User: What surface does this minibinder cover on its target, a transposase IS200-like domain-containing protein?

Target: MNSQTSKVYLFIHVITCVKNKEPLLTKPVRTVLFAHIKKHATENGINVLSVNGTDDHMHIVVQMMPTQNLAQIMKSIRTDSSAWINDGNFIKSHFEWEEGFAALSVSPSGIKQVLDYLEKQEEHHKTKTLESELEVFQKIQI

Starting binder: GRKGEMAEIIEEAMEALKDMLEELAEIDEDDEDDKEERKEKKEELIADAIILLEILEKMLRRA

Backbone model:
Amino acid sequence: MNSQTSKVYLFIHVITCVKNKEPLLTKPVRTVLFAHIKKHATENGINVLSVNGTDDHMHIVVQMMPTQNLAQIMKSIRTDSSAWINDGNFIKSHFEWEEGFAALSVSPSGIKQVLDYLEKQEEHHKTKTLESELEVFQKIQI
Amino acid sequence: GRKGEMAEIIEEAMEALKDMLEELAEIDEDDEDDKEERKEKKEELIADAIILLEILEKMLRRA
Repeated sequence: MNSQTSKVYLFIHVITCVKNKEPLLTKPVRTVLFAHIKKHATENGINVLSVNGTDDHMHIVVQMMPTQNLAQIMKSIRTDSSAWINDGNFIKSHFEWEEGFAALSVSPSGIKQVLDYLEKQEEHHKTKTLESELEVFQKIQI
Repeated sequence: GRKGEMAEIIEEAMEALKDMLEELAEIDEDDEDDKEERKEKKEELIADAIILLEILEKMLRRA
């Protein structure tokens, strides 16, 4: 059965934290890291719509194909990005992502608003909105 | 491959460095208030720019 006849719009907003919430993703580091993540994703058939973040965590929005596995997507991105940072010695300490991630589905009608919000992630006072989203998953260690 | 990926990342890093320097120049001309806050932001931008230059140097050595 050819999957081209299916119309699937799956958008996932993922949050993943630096291990122990260490503030290692300074602006210079995340500038090059996010560029690398986008390139890695493209090369591996992962449709990343946005990547942004702060010193201690990262937001990724993906549009998933029905044949993809979210856990495999995130393993690919997290394993490659941590190795890339460490091999490049871009941070003085060893970089690791915290185990686990938070993921929320995003409706097709809401996707533009989420992408616009993440584009403005570095505005100081808007991180509270993202923390409210994390409170839905208060059991997740990110 | 890797040379192409590095070139794209270097281009983004260079643009970010340019943006940091432009922002730094604007701080010195526009702020008559909050001298301590202005000093902290200026110091942060300079530190970020130095770190970004160090990252760029490491990338170029590998190219």

Model: Its two helices cover a mostly helical patch, with the target's Pro28, Val32, Trp84 and Phe90 providing nonpolar surface and His36 and Lys39 a polar edge. All structures and binding effects here come from prediction, not laboratory measurement. Each mutant is compared with the parent sequence, the best binder so far.

User: Should I worry that Lys58Leu might wreck binding?

Model: No, predicted binding barely changes, so the parent sequence stays. On the second helix, leucine gives up lysine's contact with the target's Asn89, backbone hydrogen bond included, but still touches Phe90. That bond seems dispensable.

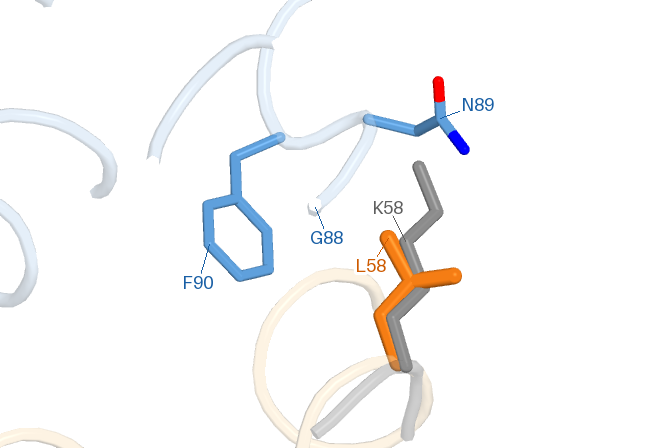
Lys58Leu near the target's Gly88, Asn89 and Phe90, with the old side chain gray, the new orange and target residues blue. Only one of the repeated predictions is pictured each time, with dashes for its possible hydrogen bonds; the description keeps to bonds found in a majority of the models.

User: Should Ala16Lys, Met20Phe and Ile55Glu together bind worse than the parent sequence?

Model: Yes, binding is predicted to worsen, and the pose changes. On the first helix, Lys16 nears the target's like-charged Lys38, while Phe20 adds contact with Pro28. On the second, Glu55 loses isoleucine's hold on the target's Pro28, Val29 and Val32. Charge on that greasy surface is plausibly costly, though no substitution is isolated.

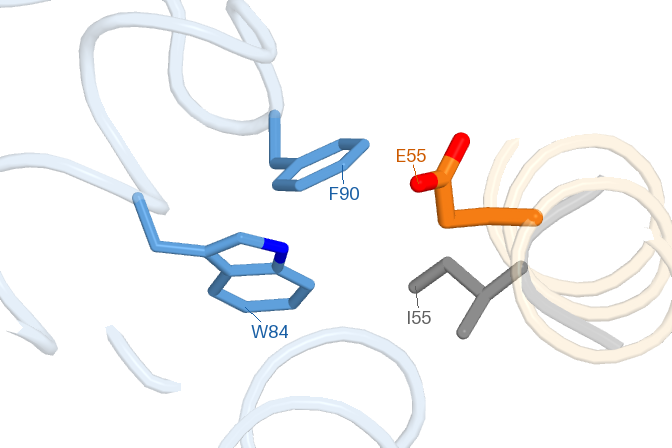
Ile55Glu near the target's Trp84 and Phe90, with the old binder overlaid on the new pose.

User: Evaluate the effect of Ala16Gln on affinity.

Model: Predicted affinity decreases. Glutamine presses against the target's Thr31, which alanine only grazes, and the binder's Met59 loses the target's Val32. Both longer residues tried here appear in rejected mutants, suggesting limited room.

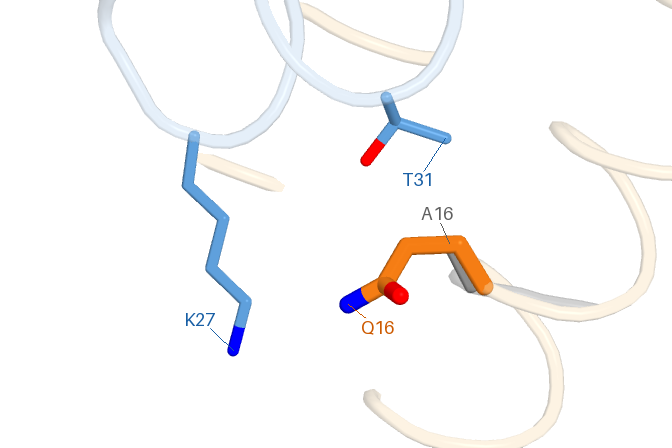
Ala16Gln near the target's Lys27 and Thr31.

User: Could Glu8Ala, Ile9Val and Arg62Gln damage binding?

Model: No, predicted binding improves, making this the parent sequence. On the first helix, Ala8 forfeits a salt bridge to the target's Lys39, while Val9 keeps isoleucine's contacts with Val32, Ala35, His36 and Trp84. Near the binder's end, Gln62 hydrogen-bonds to the target's backbone at Gly88 instead of Asp87. The binder's Glu12 gains a salt bridge to the target's Lys38. Smaller side chains may seat better, but the credit cannot be divided.

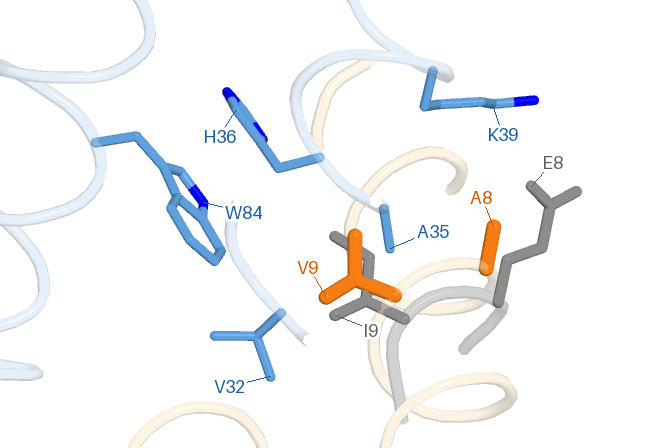
Ile9Val and Glu8Ala near the target's Val32, Ala35, His36, Lys39 and Trp84.

User: Is Leu52Phe likely to bind worse than the parent sequence?

Model: Yes, the prediction is worse, so it is dropped. The ring keeps the target's Pro28 and reaches Thr31, but the binder's Glu12 and Met20 lose the target's Lys38 and Lys27, respectively. In this background, the bulk may disturb neighboring contacts.

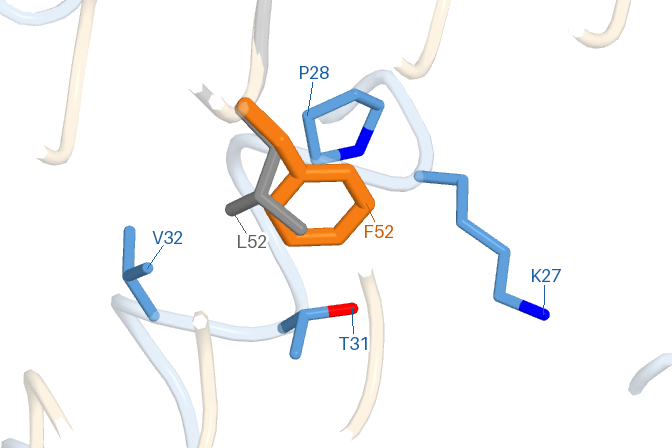
Leu52Phe near the target's Lys27, Pro28, Thr31 and Val32.

User: What do Glu12Arg, Asp48Glu and Ile55Val do to affinity?

Model: Predicted affinity falls sharply, so none is kept. Arg12 touches the target's Thr31 but cannot form a salt bridge with Lys38. Glu48 still meets the target's Pro28, whereas the shorter Val55 loses both Pro28 and Val29. Charge reversal and thinner packing could each contribute.

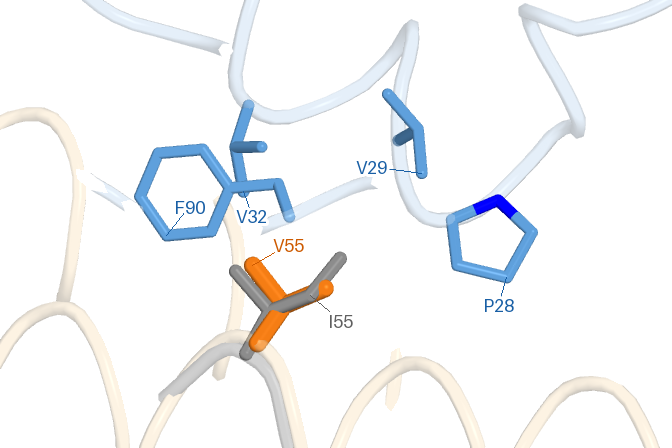
Ile55Val near the target's Pro28, Val29, Val32 and Phe90.

User: I'm worried Ile51Gln might hurt binding. Should I be?

Model: No, it is predicted to enhance binding and joins the parent sequence. Glutamine still rests on the target's Pro28, and its amide adds a hydrogen bond to Thr26 that isoleucine's side chain cannot make. This likely explains the gain, despite the binder's Glu12 and Met20 losing the same contacts as with Leu52Phe.

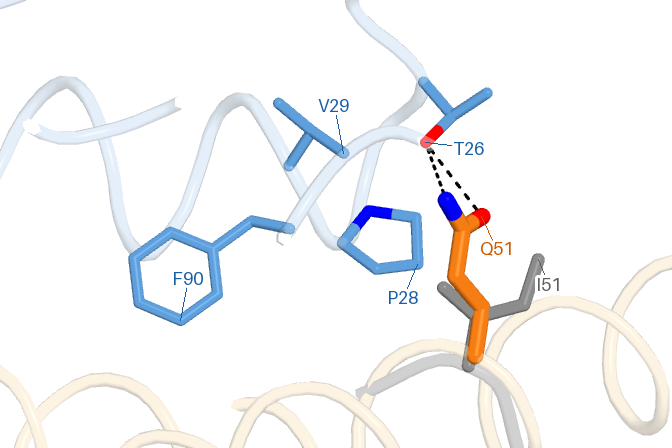
Ile51Gln near the target's Thr26, Pro28, Val29 and Phe90.

User: Would Gly4Gln, Met6Phe and Asp48Asn bind worse than the parent sequence?

Model: No, about the same in the prediction, so they are left out. Gln4, like glycine, only brushes the target's Lys39, and Asn48 keeps Pro28. Phe6 settles against the target's Trp84 and Phe90, where methionine merely skims Trp84, yet the added aromatic contact yields no net gain.

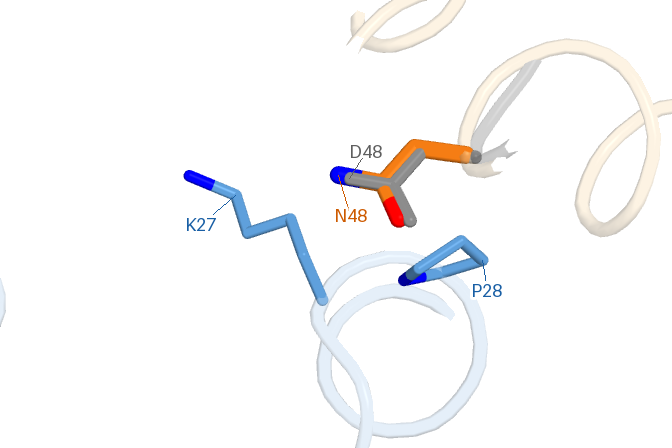
Asp48Asn near the target's Lys27 and Pro28.

User: Assess Met20Val, Leu52Phe and Lys58Leu together.

Model: Predicted affinity increases, and all three enter the parent sequence. Val20 gives up methionine's faint contact with the target's Lys27 and Pro28. Phe52 again adds the target's Thr31, and Leu58 keeps Phe90 while releasing Asn89. Neither of those two helps alone in earlier backgrounds. Perhaps Val20 or Gln51 accommodates the ring, but the contacts do not settle it.

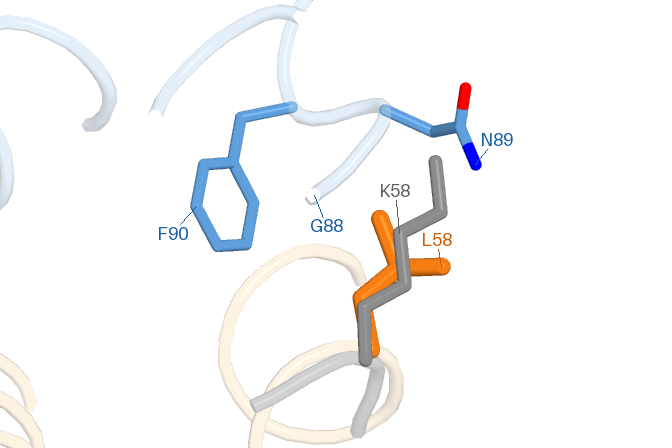
Lys58Leu near the target's Gly88, Asn89 and Phe90.

User: Are Glu12Ala, Met14Lys and Lys41Arg a risk to binding?

Model: No, they seem to leave predicted binding alone, and the parent sequence stands. Ala12 only grazes the target's Thr31 and Ala35, whereas glutamate lies against Ala35. Binder positions 14 and 41 have no lasting target contact before or after.

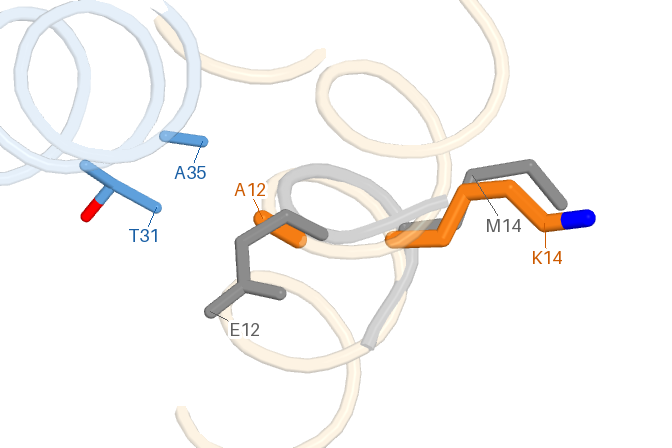
Glu12Ala and Met14Lys, with the target's Thr31 and Ala35.

User: Should Glu5Arg bind worse than the parent sequence?

Model: No, it is predicted to be comparable and is not adopted. Near the binder's start, arginine keeps the hydrogen bond to the target's His36 and replaces a like-charge approach to Glu43 with salt bridges to Glu43 and Asp80. The cost of shedding water and fixing a flexible side chain may offset them.

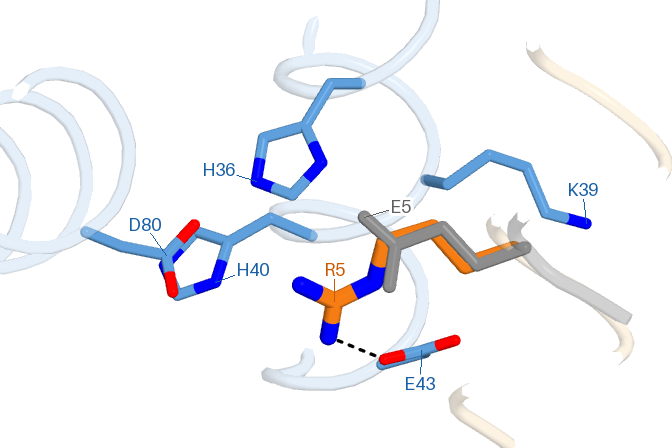
Glu5Arg near the target's His36, Lys39, His40, Glu43 and Asp80.

User: Evaluate Met14Lys alone.

Model: There is no discernible effect on predicted affinity, so Met14 stays. Neither side chain engages the target. The binder's Glu5 loses its hydrogen bond to the target's His36, apparently at little cost.

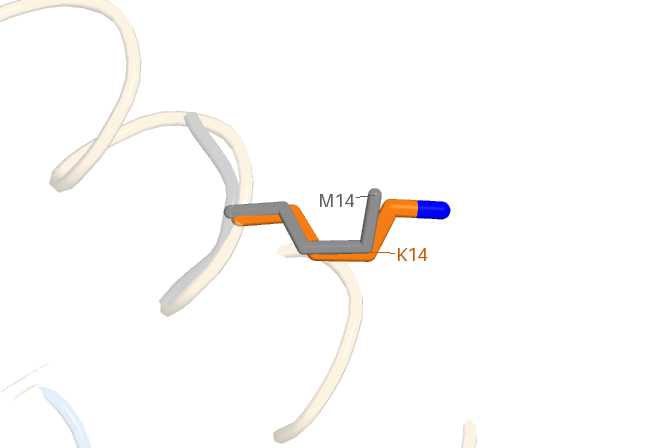
Met14Lys, with no target residue close enough to draw.

User: Might Gly4Ala, Glu5Arg and Ile27Ala spoil binding?

Model: No, predicted binding holds level, and the parent sequence is unchanged. Binder position 4 and loop position 27 remain off the interface. Arg5 pairs with the target's Glu43 but lacks the His36 hydrogen bond, again without net benefit.

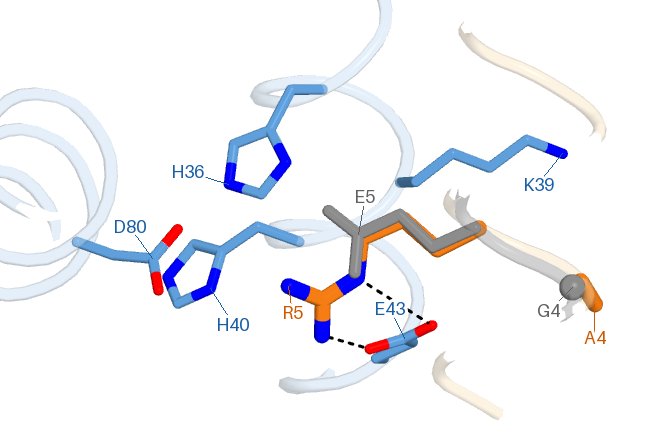
Glu5Arg and Gly4Ala, with the target's His36, Lys39, His40, Glu43 and Asp80.

User: Would Glu5Arg, Glu44Arg and Met59Arg bind worse than the parent sequence?

Model: Yes, far worse in the prediction, so they are discarded. Arg5 again pairs with the target's Glu43. On the second helix, Arg44 approaches the target's like-charged Lys126, and Arg59 puts a charge where methionine meets Phe90. The binder's Val9 also loses the target's Ala35. Since Glu5Arg alone is tolerated, suspicion falls on the other two.

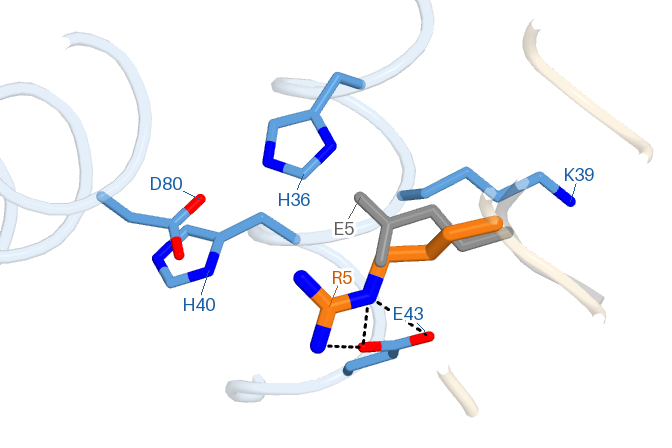
Glu5Arg near the target's His36, Lys39, His40, Glu43 and Asp80.

User: How does Met59Leu affect affinity?

Model: Predicted affinity is essentially unchanged, so Met59 remains. Leucine preserves the contact with the target's Phe90, suggesting that either nonpolar side chain serves.

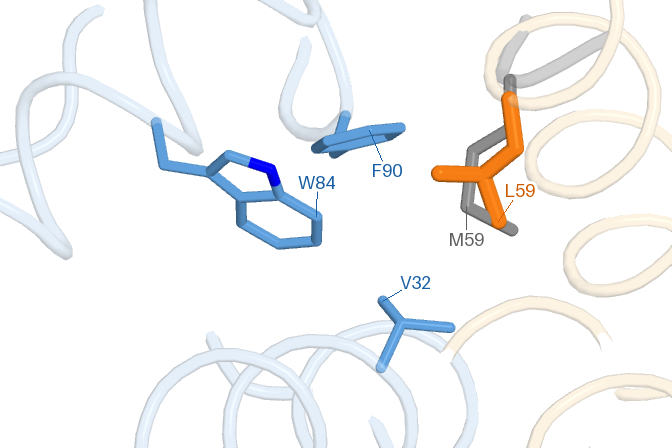
Met59Leu near the target's Val32, Trp84 and Phe90.

User: Should Glu12Ala by itself worry me?

Model: No, predicted binding is similar, and Glu12 is retained. Contact with the target's Ala35 loosens, but this parent sequence already lacks the salt bridge to the target's Lys38, so there is probably little to lose.

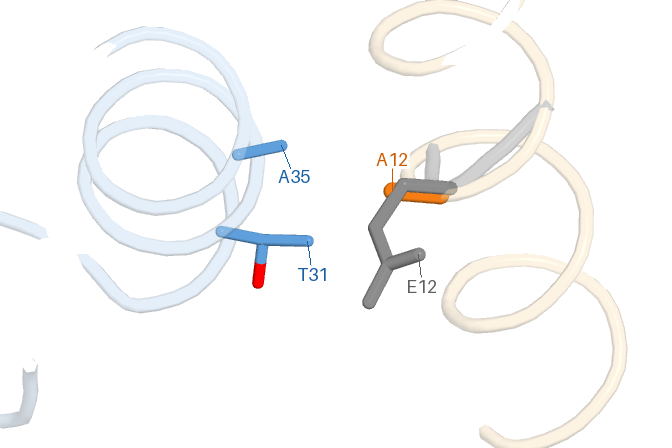
Glu12Ala near the target's Thr31 and Ala35.

User: Does Glu36Gln bind worse than the parent sequence?

Model: No, the prediction is about the same, so it is not carried forward. Neither side chain at this second-helix position contacts the target consistently.

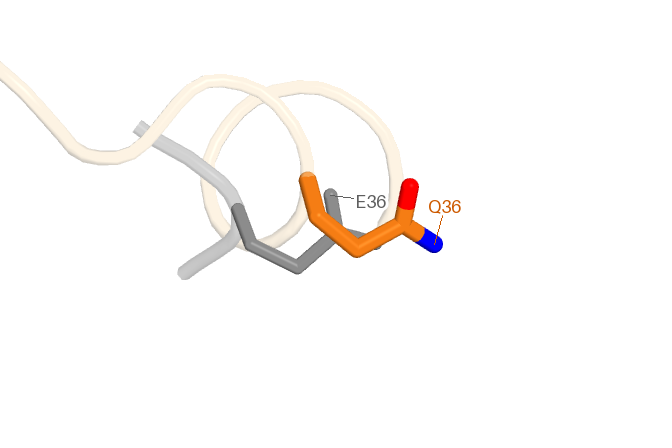
Glu36Gln, with no target residue close enough to draw.

User: Which design is best overall, and what does this target want?

Model: The best carries Glu8Ala, Ile9Val, Met20Val, Ile51Gln, Leu52Phe, Lys58Leu and Arg62Gln. It is predicted to bind far better than the start, with a confidently modelled interface.

Final binder: GRKGEMAAVIEEAMEALKDVLEELAEIDEDDEDDKEERKEKKEELIADAIQFLEILELMLRQA

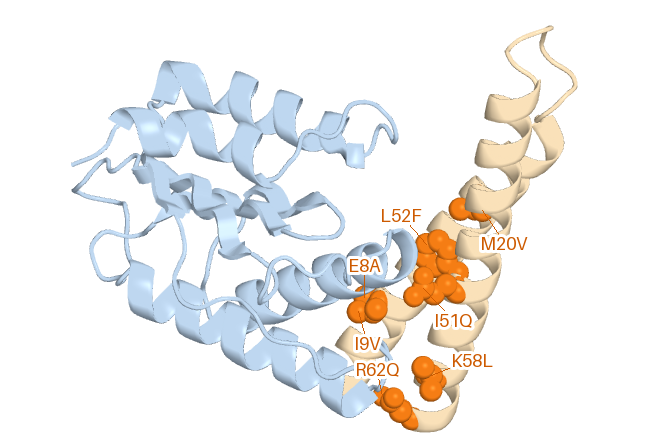
The final complex, with the target pale blue, the binder pale orange and side chains that differ from the start as orange spheres.

The predictions favor a nonpolar center: binder Val9 against the target's Val32, Ala35, His36 and Trp84, binder Ile55 across the target's Pro28, Val29, Val32 and Phe90, and binder Leu58 with methionine or leucine at 59 against the target's Phe90. Binder Phe52, on the target's Pro28 and Thr31, is favored only in combination.

At the rim, they favor the binder's Gln51 hydrogen-bonding to the target's Thr26, the only substitution to improve predicted binding alone. The binder's Gln62, reaching the target's Gly88 backbone, and small Ala8 belong to a successful group. Added salt bridges from binder position 5 bring no predicted gain.

The predictions argue against lengthening the binder's Ala16. Less certainly, because these come only in groups, they disfavor shrinking Ile55, charging binder positions 55 or 59, and placing arginine at 12 or 44 near the target's lysines.